# A minibinder interface on sarcolemmal membrane-associated protein

Target sequence, from sarcolemmal membrane-associated protein: MPSALAIFTCRPNSHPFQERHVYLDEPVKIGRSVARCRPAQNNATFDCKVLSRNHALVWFDHKTGKFYLQDTKSSNGTFINSQRLSRGSEESPPCEIMSGDIIQFGVDVTENTRKVTHGCIVSTIKLFLPDGMEARLRSDVIHAPLPSPVDKVAANTPSMYSQELFQLSQYLQVGFHYAGSSSSAFHWHHQPFCACFGVSFNRCGFS

Starting minibinder, 79 residues: MSKEEILSDKGLRRVERMLAKIVGAERVALFLRDGQVIVYLYDGDDEELVLLENLGLPRQLKDKIRRYMKMRSEYQAAQ

The predicted pose of the binder on its target:
Amino acid sequence: MPSALAIFTCRPNSHPFQERHVYLDEPVKIGRSVARCRPAQNNATFDCKVLSRNHALVWFDHKTGKFYLQDTKSSNGTFINSQRLSRGSEESPPCEIMSGDIIQFGVDVTENTRKVTHGCIVSTIKLFLPDGMEARLRSDVIHAPLPSPVDKVAANTPSMYSQELFQLSQYLQVGFHYAGSSSSAFHWHHQPFCACFGVSFNRCGFS
Amino acid sequence: MSKEEILSDKGLRRVERMLAKIVGAERVALFLRDGQVIVYLYDGDDEELVLLENLGLPRQLKDKIRRYMKMRSEYQAAQ
């Protein structure tokens, strides 16, 4: 069967990658390379530290004749024409992409005084239908809809914290108390029983 | 636990170990750079760099980690 095709072309402001020709016989994973899944001309795997391993998914939907991109809980985000699809670590809804769109995976992260930047992936994407014709350009369509709103926090319910979350939160809270108290003689004999309501669960006797 | 212990490299490694368990990584490293906390997630030779604000953690915990890293940076600059 003829396949739809996505061509990822590296933009000048991107972390470098060789152009990809990705056939969309089935949905294709976009993500960071690992030892058992290396970059190749025919995949959307990138040597890029600011991408998640399971960053996004791209596919052609034969029922609608349209191409879709979905963020699959990436940490640093997926963007279509500078619009972020979802909050960090949250899956986006499927979002339509059109030929000529600028797709960004991740964000640039600068980590030292020499301004060494770990660059993200920024690609122009060209899309071809199974019959070989280029799909519609966004410029040929009235201003394309923005992605759907990201899922609300499931709303209503505070998440149960894991034991590990609780332990880390307590450890950091103790550190804040010590950092606030250390060399003032004034504070020991003027600080009777702690009455901090926000930490009634914790003992507040270190300061 | 003293200020020196909590803000020391040993204290940081403890925070990193606890965070690694939370996010499911073998090892985590934290760096403060230009007011941002950068999180390195390691699994073997695999390395991912994530901005702290983008981790799937409760906002209050992210705020505490950020505050901790700033306090640590100021303490070490004063040494």

The site on the target has two chemically different parts. One is a helix running from E164 to A179, which presents the nonpolar and aromatic side chains of L165, L168, Y171, L172 and F176 alongside the polar S169 and Q173. The other is a mostly polar surface of loops and strands, with the basic residues R32, K49 and R53, the neighbors S75 and N76, and the stretch from V109 to H118.

The structures and the effects of each substitution are all inferred from computation, and none is measured. Each step makes one substitution in the parent sequence, meaning the best design up to that point, and is compared with it.

## The target helix and the loop around target N112

Step 1 is K to Q at position 64, in the binder's third helix. The starting design cannot be placed reliably on the target, so the lysine has no contacts to describe. The variant scores above the start and becomes the parent sequence. Q64 hydrogen-bonds to target S169 and lies against S169, L172 and F176. A neutral amide probably suits this spot because it can pair with the serine without bringing a charge up to the nonpolar side chains nearby.

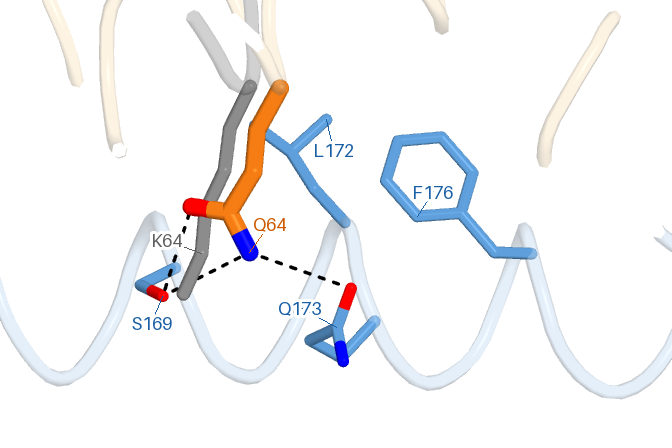
K to Q at binder position 64, with the old side chain in gray, the new one in orange, and target S169, L172, Q173 and F176 in blue. In every panel, a dashed line is a polar contact in that particular model; a bond that most other predictions lack is treated as absent in the text.

Step 2 changes R to S at position 33, in the first strand, where the arginine rests against target T113 and R114. The calculation favors the substitution, and it is carried forward. The serine hydrogen-bonds to the target backbone at T110 and N112. Its short side chain may let the strand approach that backbone, and removing a positive charge beside target R114 may also help.

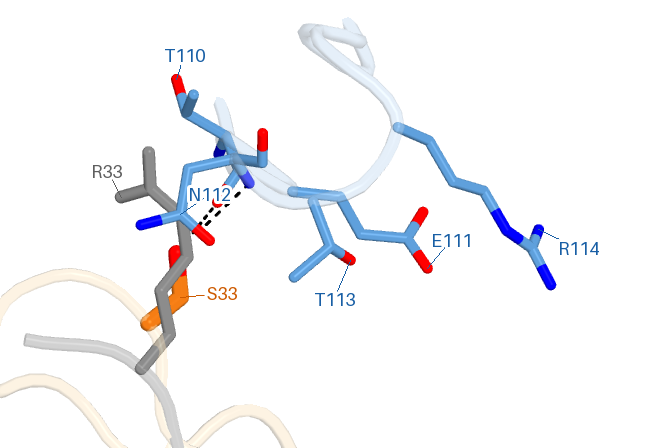
R to S at binder position 33, shown with target residues T110 through R114.

Step 3 is D to Q at position 34, the adjacent loop residue, which hydrogen-bonds to target N112. Predicted binding is about the same, and the parent sequence keeps D34. The glutamine only grazes target T110 and N112, which suggests that the aspartate's hydrogen bond contributes little on its own.

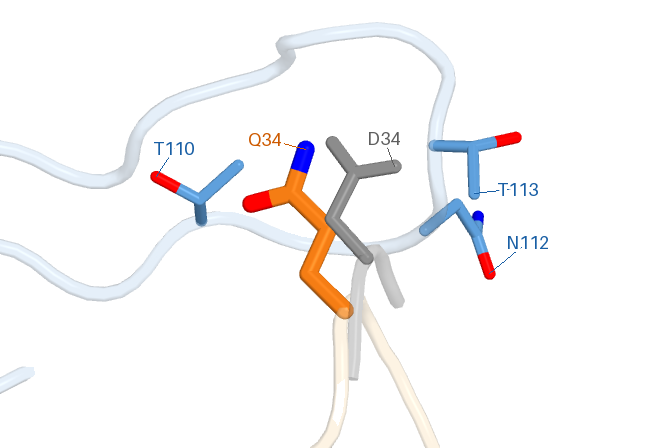
D to Q at binder position 34, shown with target T110, N112 and T113.

## The binder's second helix

Step 4 changes R to V at position 13, where the arginine has no consistent contact with the target. The variant scores level with the parent sequence and is set aside. Valine finds no lasting partner either. Elsewhere, binder I6 loses its contact with target Y171, at no evident cost.

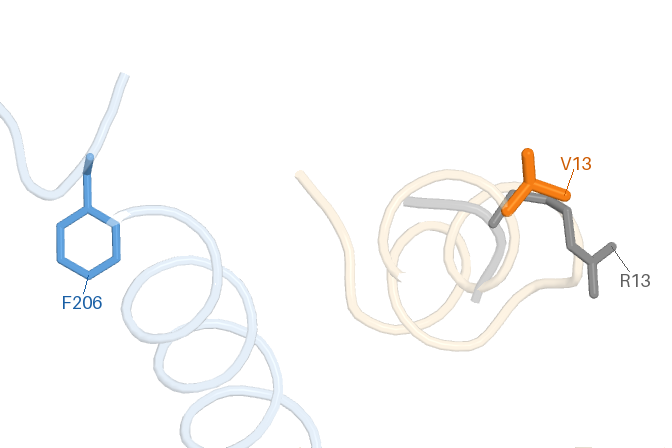
R to V at binder position 13, shown with target F206.

Step 5 is I to K at position 22. The isoleucine sits against E164, L165 and L168 at one end of the target helix. This substitution is predicted to weaken binding, so I22 stays. Lysine touches only target L165, and the binder shifts, separating its K3 from target A179, its L19 from target L168 and its Y40 from target E111. Although a lysine could in principle pair with target E164, covering the leucines with a nonpolar side chain appears to matter more.

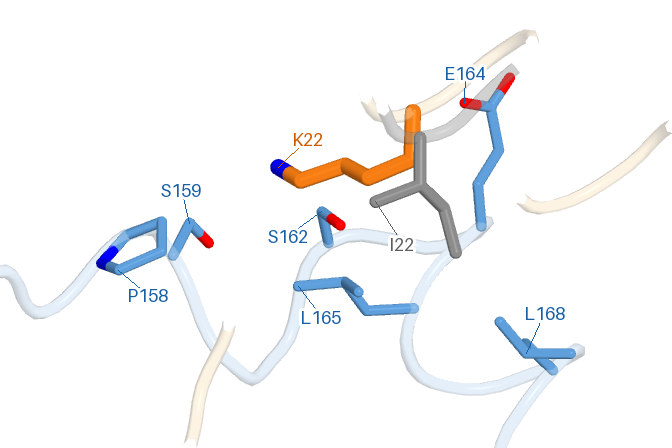
I to K at binder position 22, shown with target residues including E164, L165 and L168.

Step 6 changes K to N at position 21, where the lysine leans on target E164. The calculation has no real preference, and K21 remains. Asparagine hardly reaches the glutamate, so this contact seems dispensable despite the opposite charges.

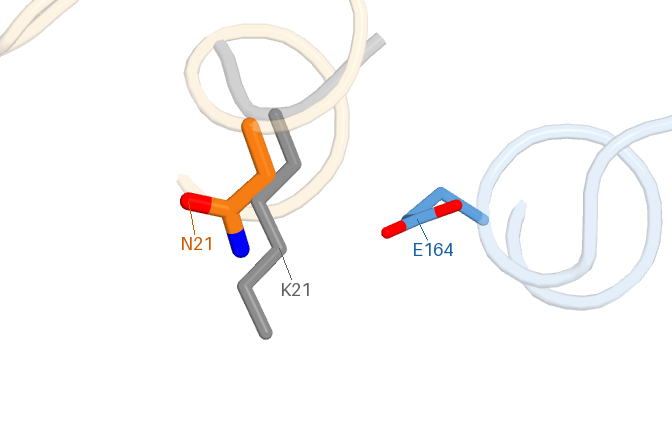
K to N at binder position 21, shown with target E164.

Step 7 is R to T at position 17, another arginine without a stable partner on the target. The result is essentially a tie, leaving the parent sequence in place. Threonine does not engage the target either, and binder K3 loses touch with target A179. That contact also disappears in step 5, so its loss alone is unlikely to explain the decline there.

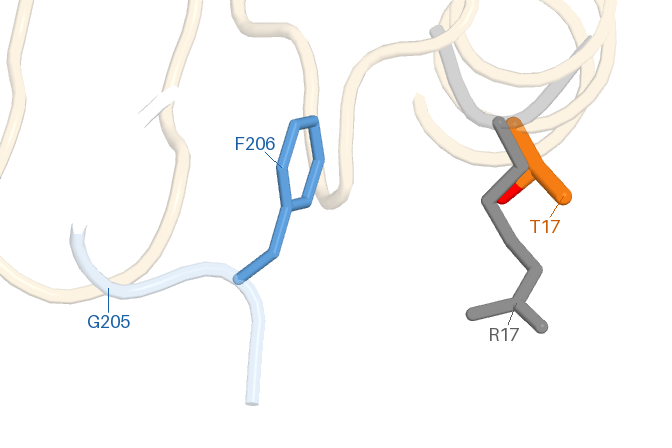
R to T at binder position 17, shown with target G205 and F206.

## The target's basic loops and the rim of the site

Step 8 changes E to D at position 48, in the third strand. The glutamate lies against target R32 and S52, forming a salt bridge with the arginine and a hydrogen bond with the serine. The variant scores far below the parent sequence and is dropped. With aspartate, the binder no longer has a dependable placement on the target. Since the charge is unchanged, reach is the likely cause: a side chain shorter by one methylene may be unable to meet both partners. Aspartate's poorer fit to strands could add to the effect.

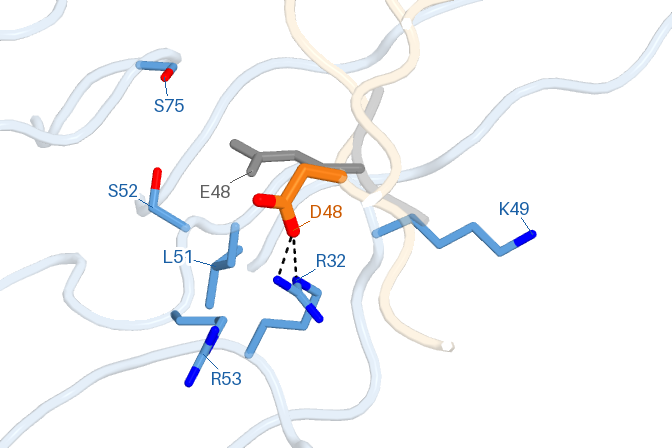
E to D at binder position 48, shown with target residues including R32, K49, S52 and R53.

Step 9 is M to Y at position 1. The methionine touches target Y171 and Y178, and its backbone hydrogen-bonds to Y178. Little changes in predicted binding, and M1 is retained. Tyrosine contacts target Y171 and V174 instead, apparently trading one modest set of interactions for another at the end of the chain.

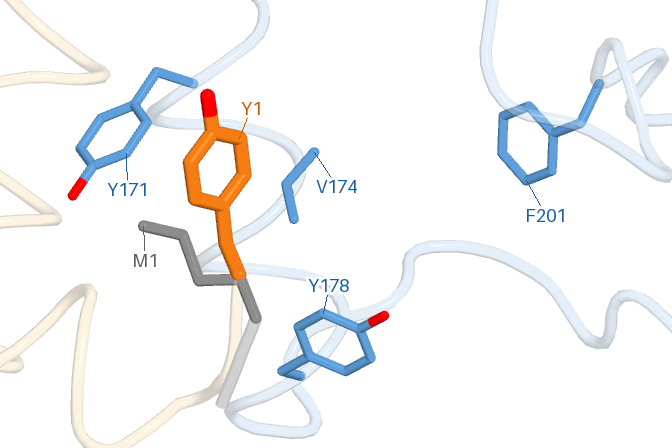
M to Y at binder position 1, shown with target Y171, V174, Y178 and F201.

Step 10 changes G to Y at position 56, a loop residue whose backbone hydrogen-bonds to target S89. The two sequences score alike, so the glycine stays. Tyrosine rests on target S89, N156 and P158 without that hydrogen bond. The added packing may merely offset what is lost.

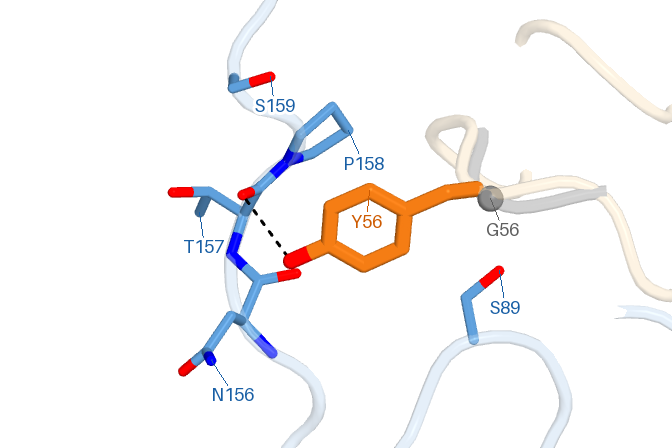
G to Y at binder position 56, shown with target S89 and N156 through S159.

Step 11 is R to E at position 14, reversing the charge of a second-helix residue that lies against target Y171. The calculation neither favors nor disfavors it, and it is not kept. Glutamate touches the same ring, while binder I6 loses contact with it. The interaction at position 14 probably relies on the aliphatic stem that both side chains share, with little role for charge.

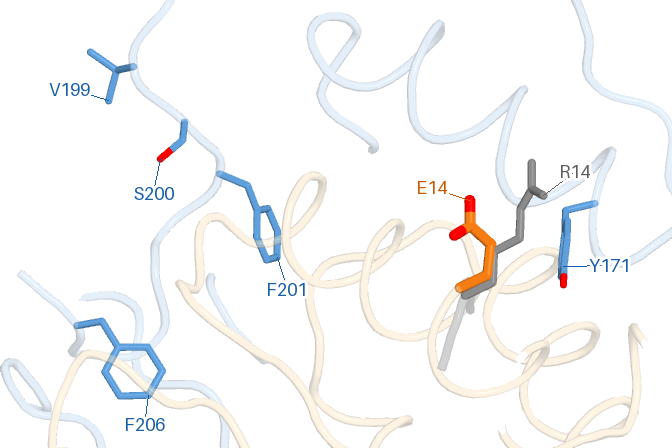
R to E at binder position 14, shown with target Y171, V199, S200, F201 and F206.

Step 12 changes S to I at position 2, where the serine only brushes target Y178. The variant scores on a par with the parent sequence, which keeps S2. Isoleucine does settle against the tyrosine, but a contact so near the binder's terminus may be too mobile or exposed to matter.

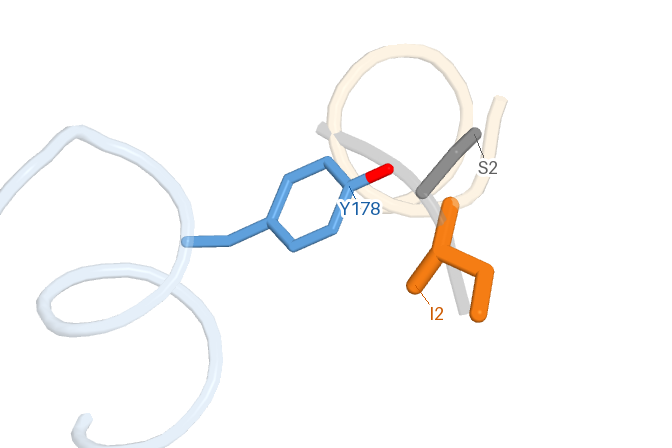
S to I at binder position 2, shown with target Y178.

## The binder's first and third helices and third strand

Step 13 is Y to G at position 68, in the third helix, where the ring lies on target L172. The substitution is disfavored by the calculation, and Y68 is retained. Glycine makes no sustained contact and the binder changes position, parting its K3 from target A179, its I6 from target Y171 and its M18 from target Q167. Uncovering the leucine is a plausible cause, though glycine may also loosen the binder's own helix.

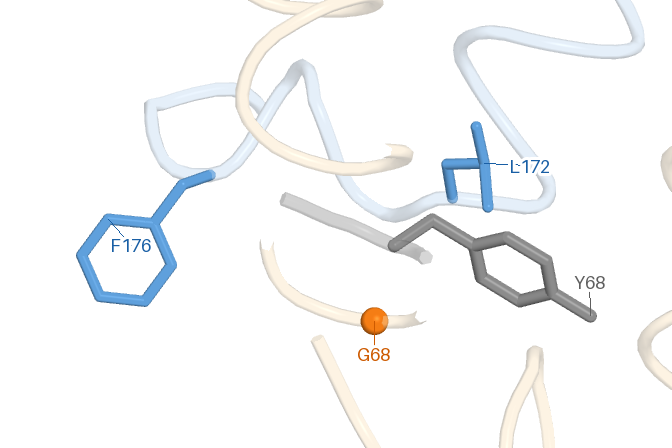
Y to G at binder position 68, shown with target L172 and F176.

Step 14 changes L to I at position 49, in the third strand. The leucine touches target K49 and H118, while its backbone hydrogen-bonds to the backbone of target K49 and to target N76. This change is predicted to strengthen binding and enters the parent sequence. Isoleucine preserves those interactions and also reaches target V109. New hydrogen bonds appear from binder Y40 to target H118 and from binder Q64 to target Q173. A beta-branched side chain suits a strand, and here it seems to fill the space beside the valine better.

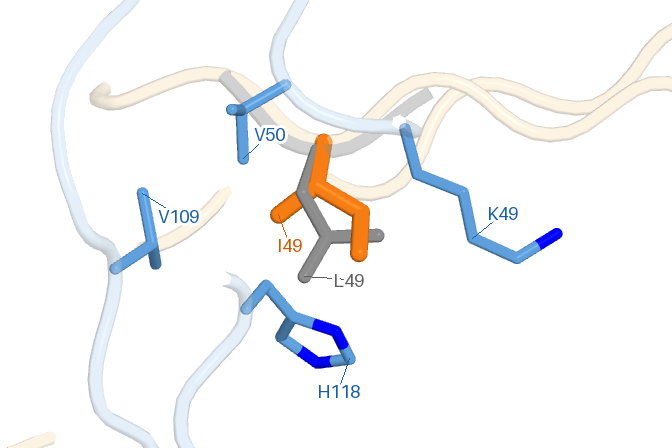
L to I at binder position 49, shown with target K49, V50, V109 and H118.

Step 15 is I to F at position 6, in the first helix. The isoleucine contacts target Y171, V174, G175 and Y178. The variant scores above the parent sequence and replaces it. Phenylalanine lies across target Y171, L172, G175, F176 and A179. The binder also shifts, bringing its P58 against target F201 and giving its Q64 a hydrogen bond to the backbone of target S169. Target G175 has no side chain and probably leaves a hollow that suits a flat ring, although part of the gain may come from the repositioning.

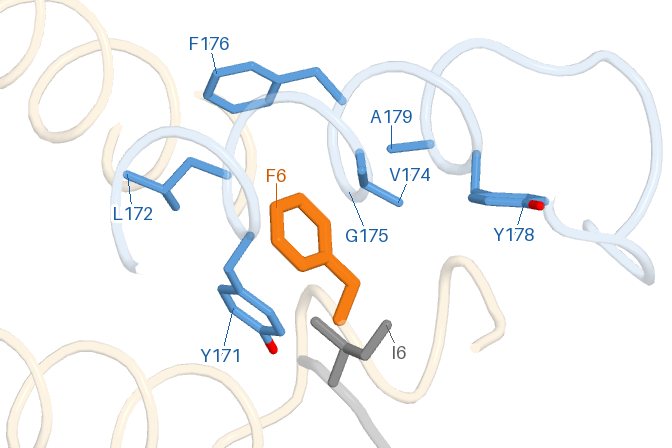
I to F at binder position 6, shown with target residues including Y171, L172, G175, F176 and A179.

Step 16 changes D to W at position 46, in the third strand, where the aspartate forms salt bridges with target R32 and R53. The calculation strongly disfavors the substitution, and D46 stays. Tryptophan lies against both arginines but cannot balance their charge. Binder E48 also loses its packing and salt bridge with target R32, and binder P58 leaves target F201. A new contact from binder M1 to target G175 and a backbone hydrogen bond from binder E47 to target R32 do not compensate. The lost charge pairing is the likeliest explanation.

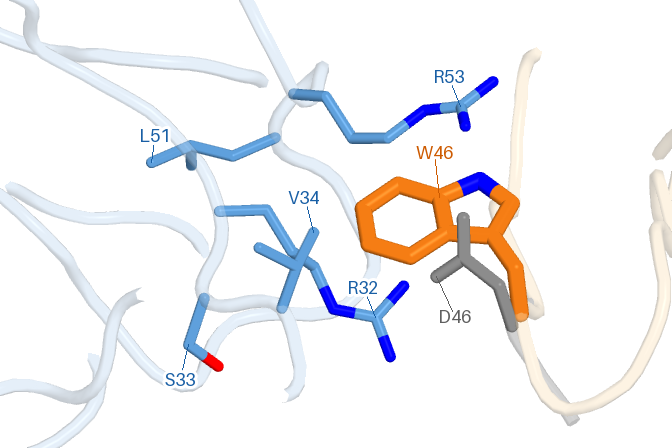
D to W at binder position 46, shown with target R32, S33, V34, L51 and R53.

## The whole interface

The best design of the series is: MSKEEFLSDKGLRRVERMLAKIVGAERVALFLSDGQVIVYLYDGDDEEIVLLENLGLPRQLKDQIRRYMKMRSEYQAAQ

It carries I to F at position 6, R to S at position 33, L to I at position 49 and K to Q at position 64. It scores far above the starting design, and its interface is predicted with confidence.

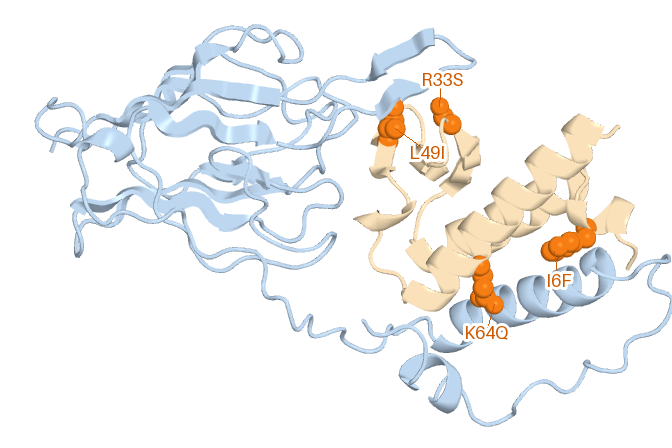
The whole final complex, with the target in pale blue, the binder in pale orange, and side chains that differ from the start as orange spheres.

Against the target's basic loops, the predictions favor an acidic strand with side chains of suitable length. Binder D46 pairs with target R32 and R53, and binder E48 reaches target R32 and S52. Replacing the first with tryptophan or shortening the second gives the largest predicted losses. Binder D43 and E47 add salt bridges to target R53 and K49, respectively, though no step tests them. Nearby, the predictions prefer a beta-branched nonpolar residue at position 49, against target V109 and H118, and a small hydrogen-bonding residue at position 33.

Along the target helix, the predictions favor nonpolar cover with a well-placed neutral polar group. That means an aromatic ring at position 6 over target G175, an aliphatic side chain at position 22 against target L165 and L168, and a large side chain such as tyrosine at position 68 against target L172 and F176. An amide at position 64 supplies the hydrogen bonding to target S169.

Binder positions 1, 2, 13, 14, 17, 21, 34 and 56 each tolerate the one substitution tried without benefiting, so extra bulk at the rim appears to offer little. The choices the predictions discourage are positive charge at positions 22, 33 and 64, glycine at 68, a bulky neutral residue in place of the acid at 46, and a shorter acid at 48.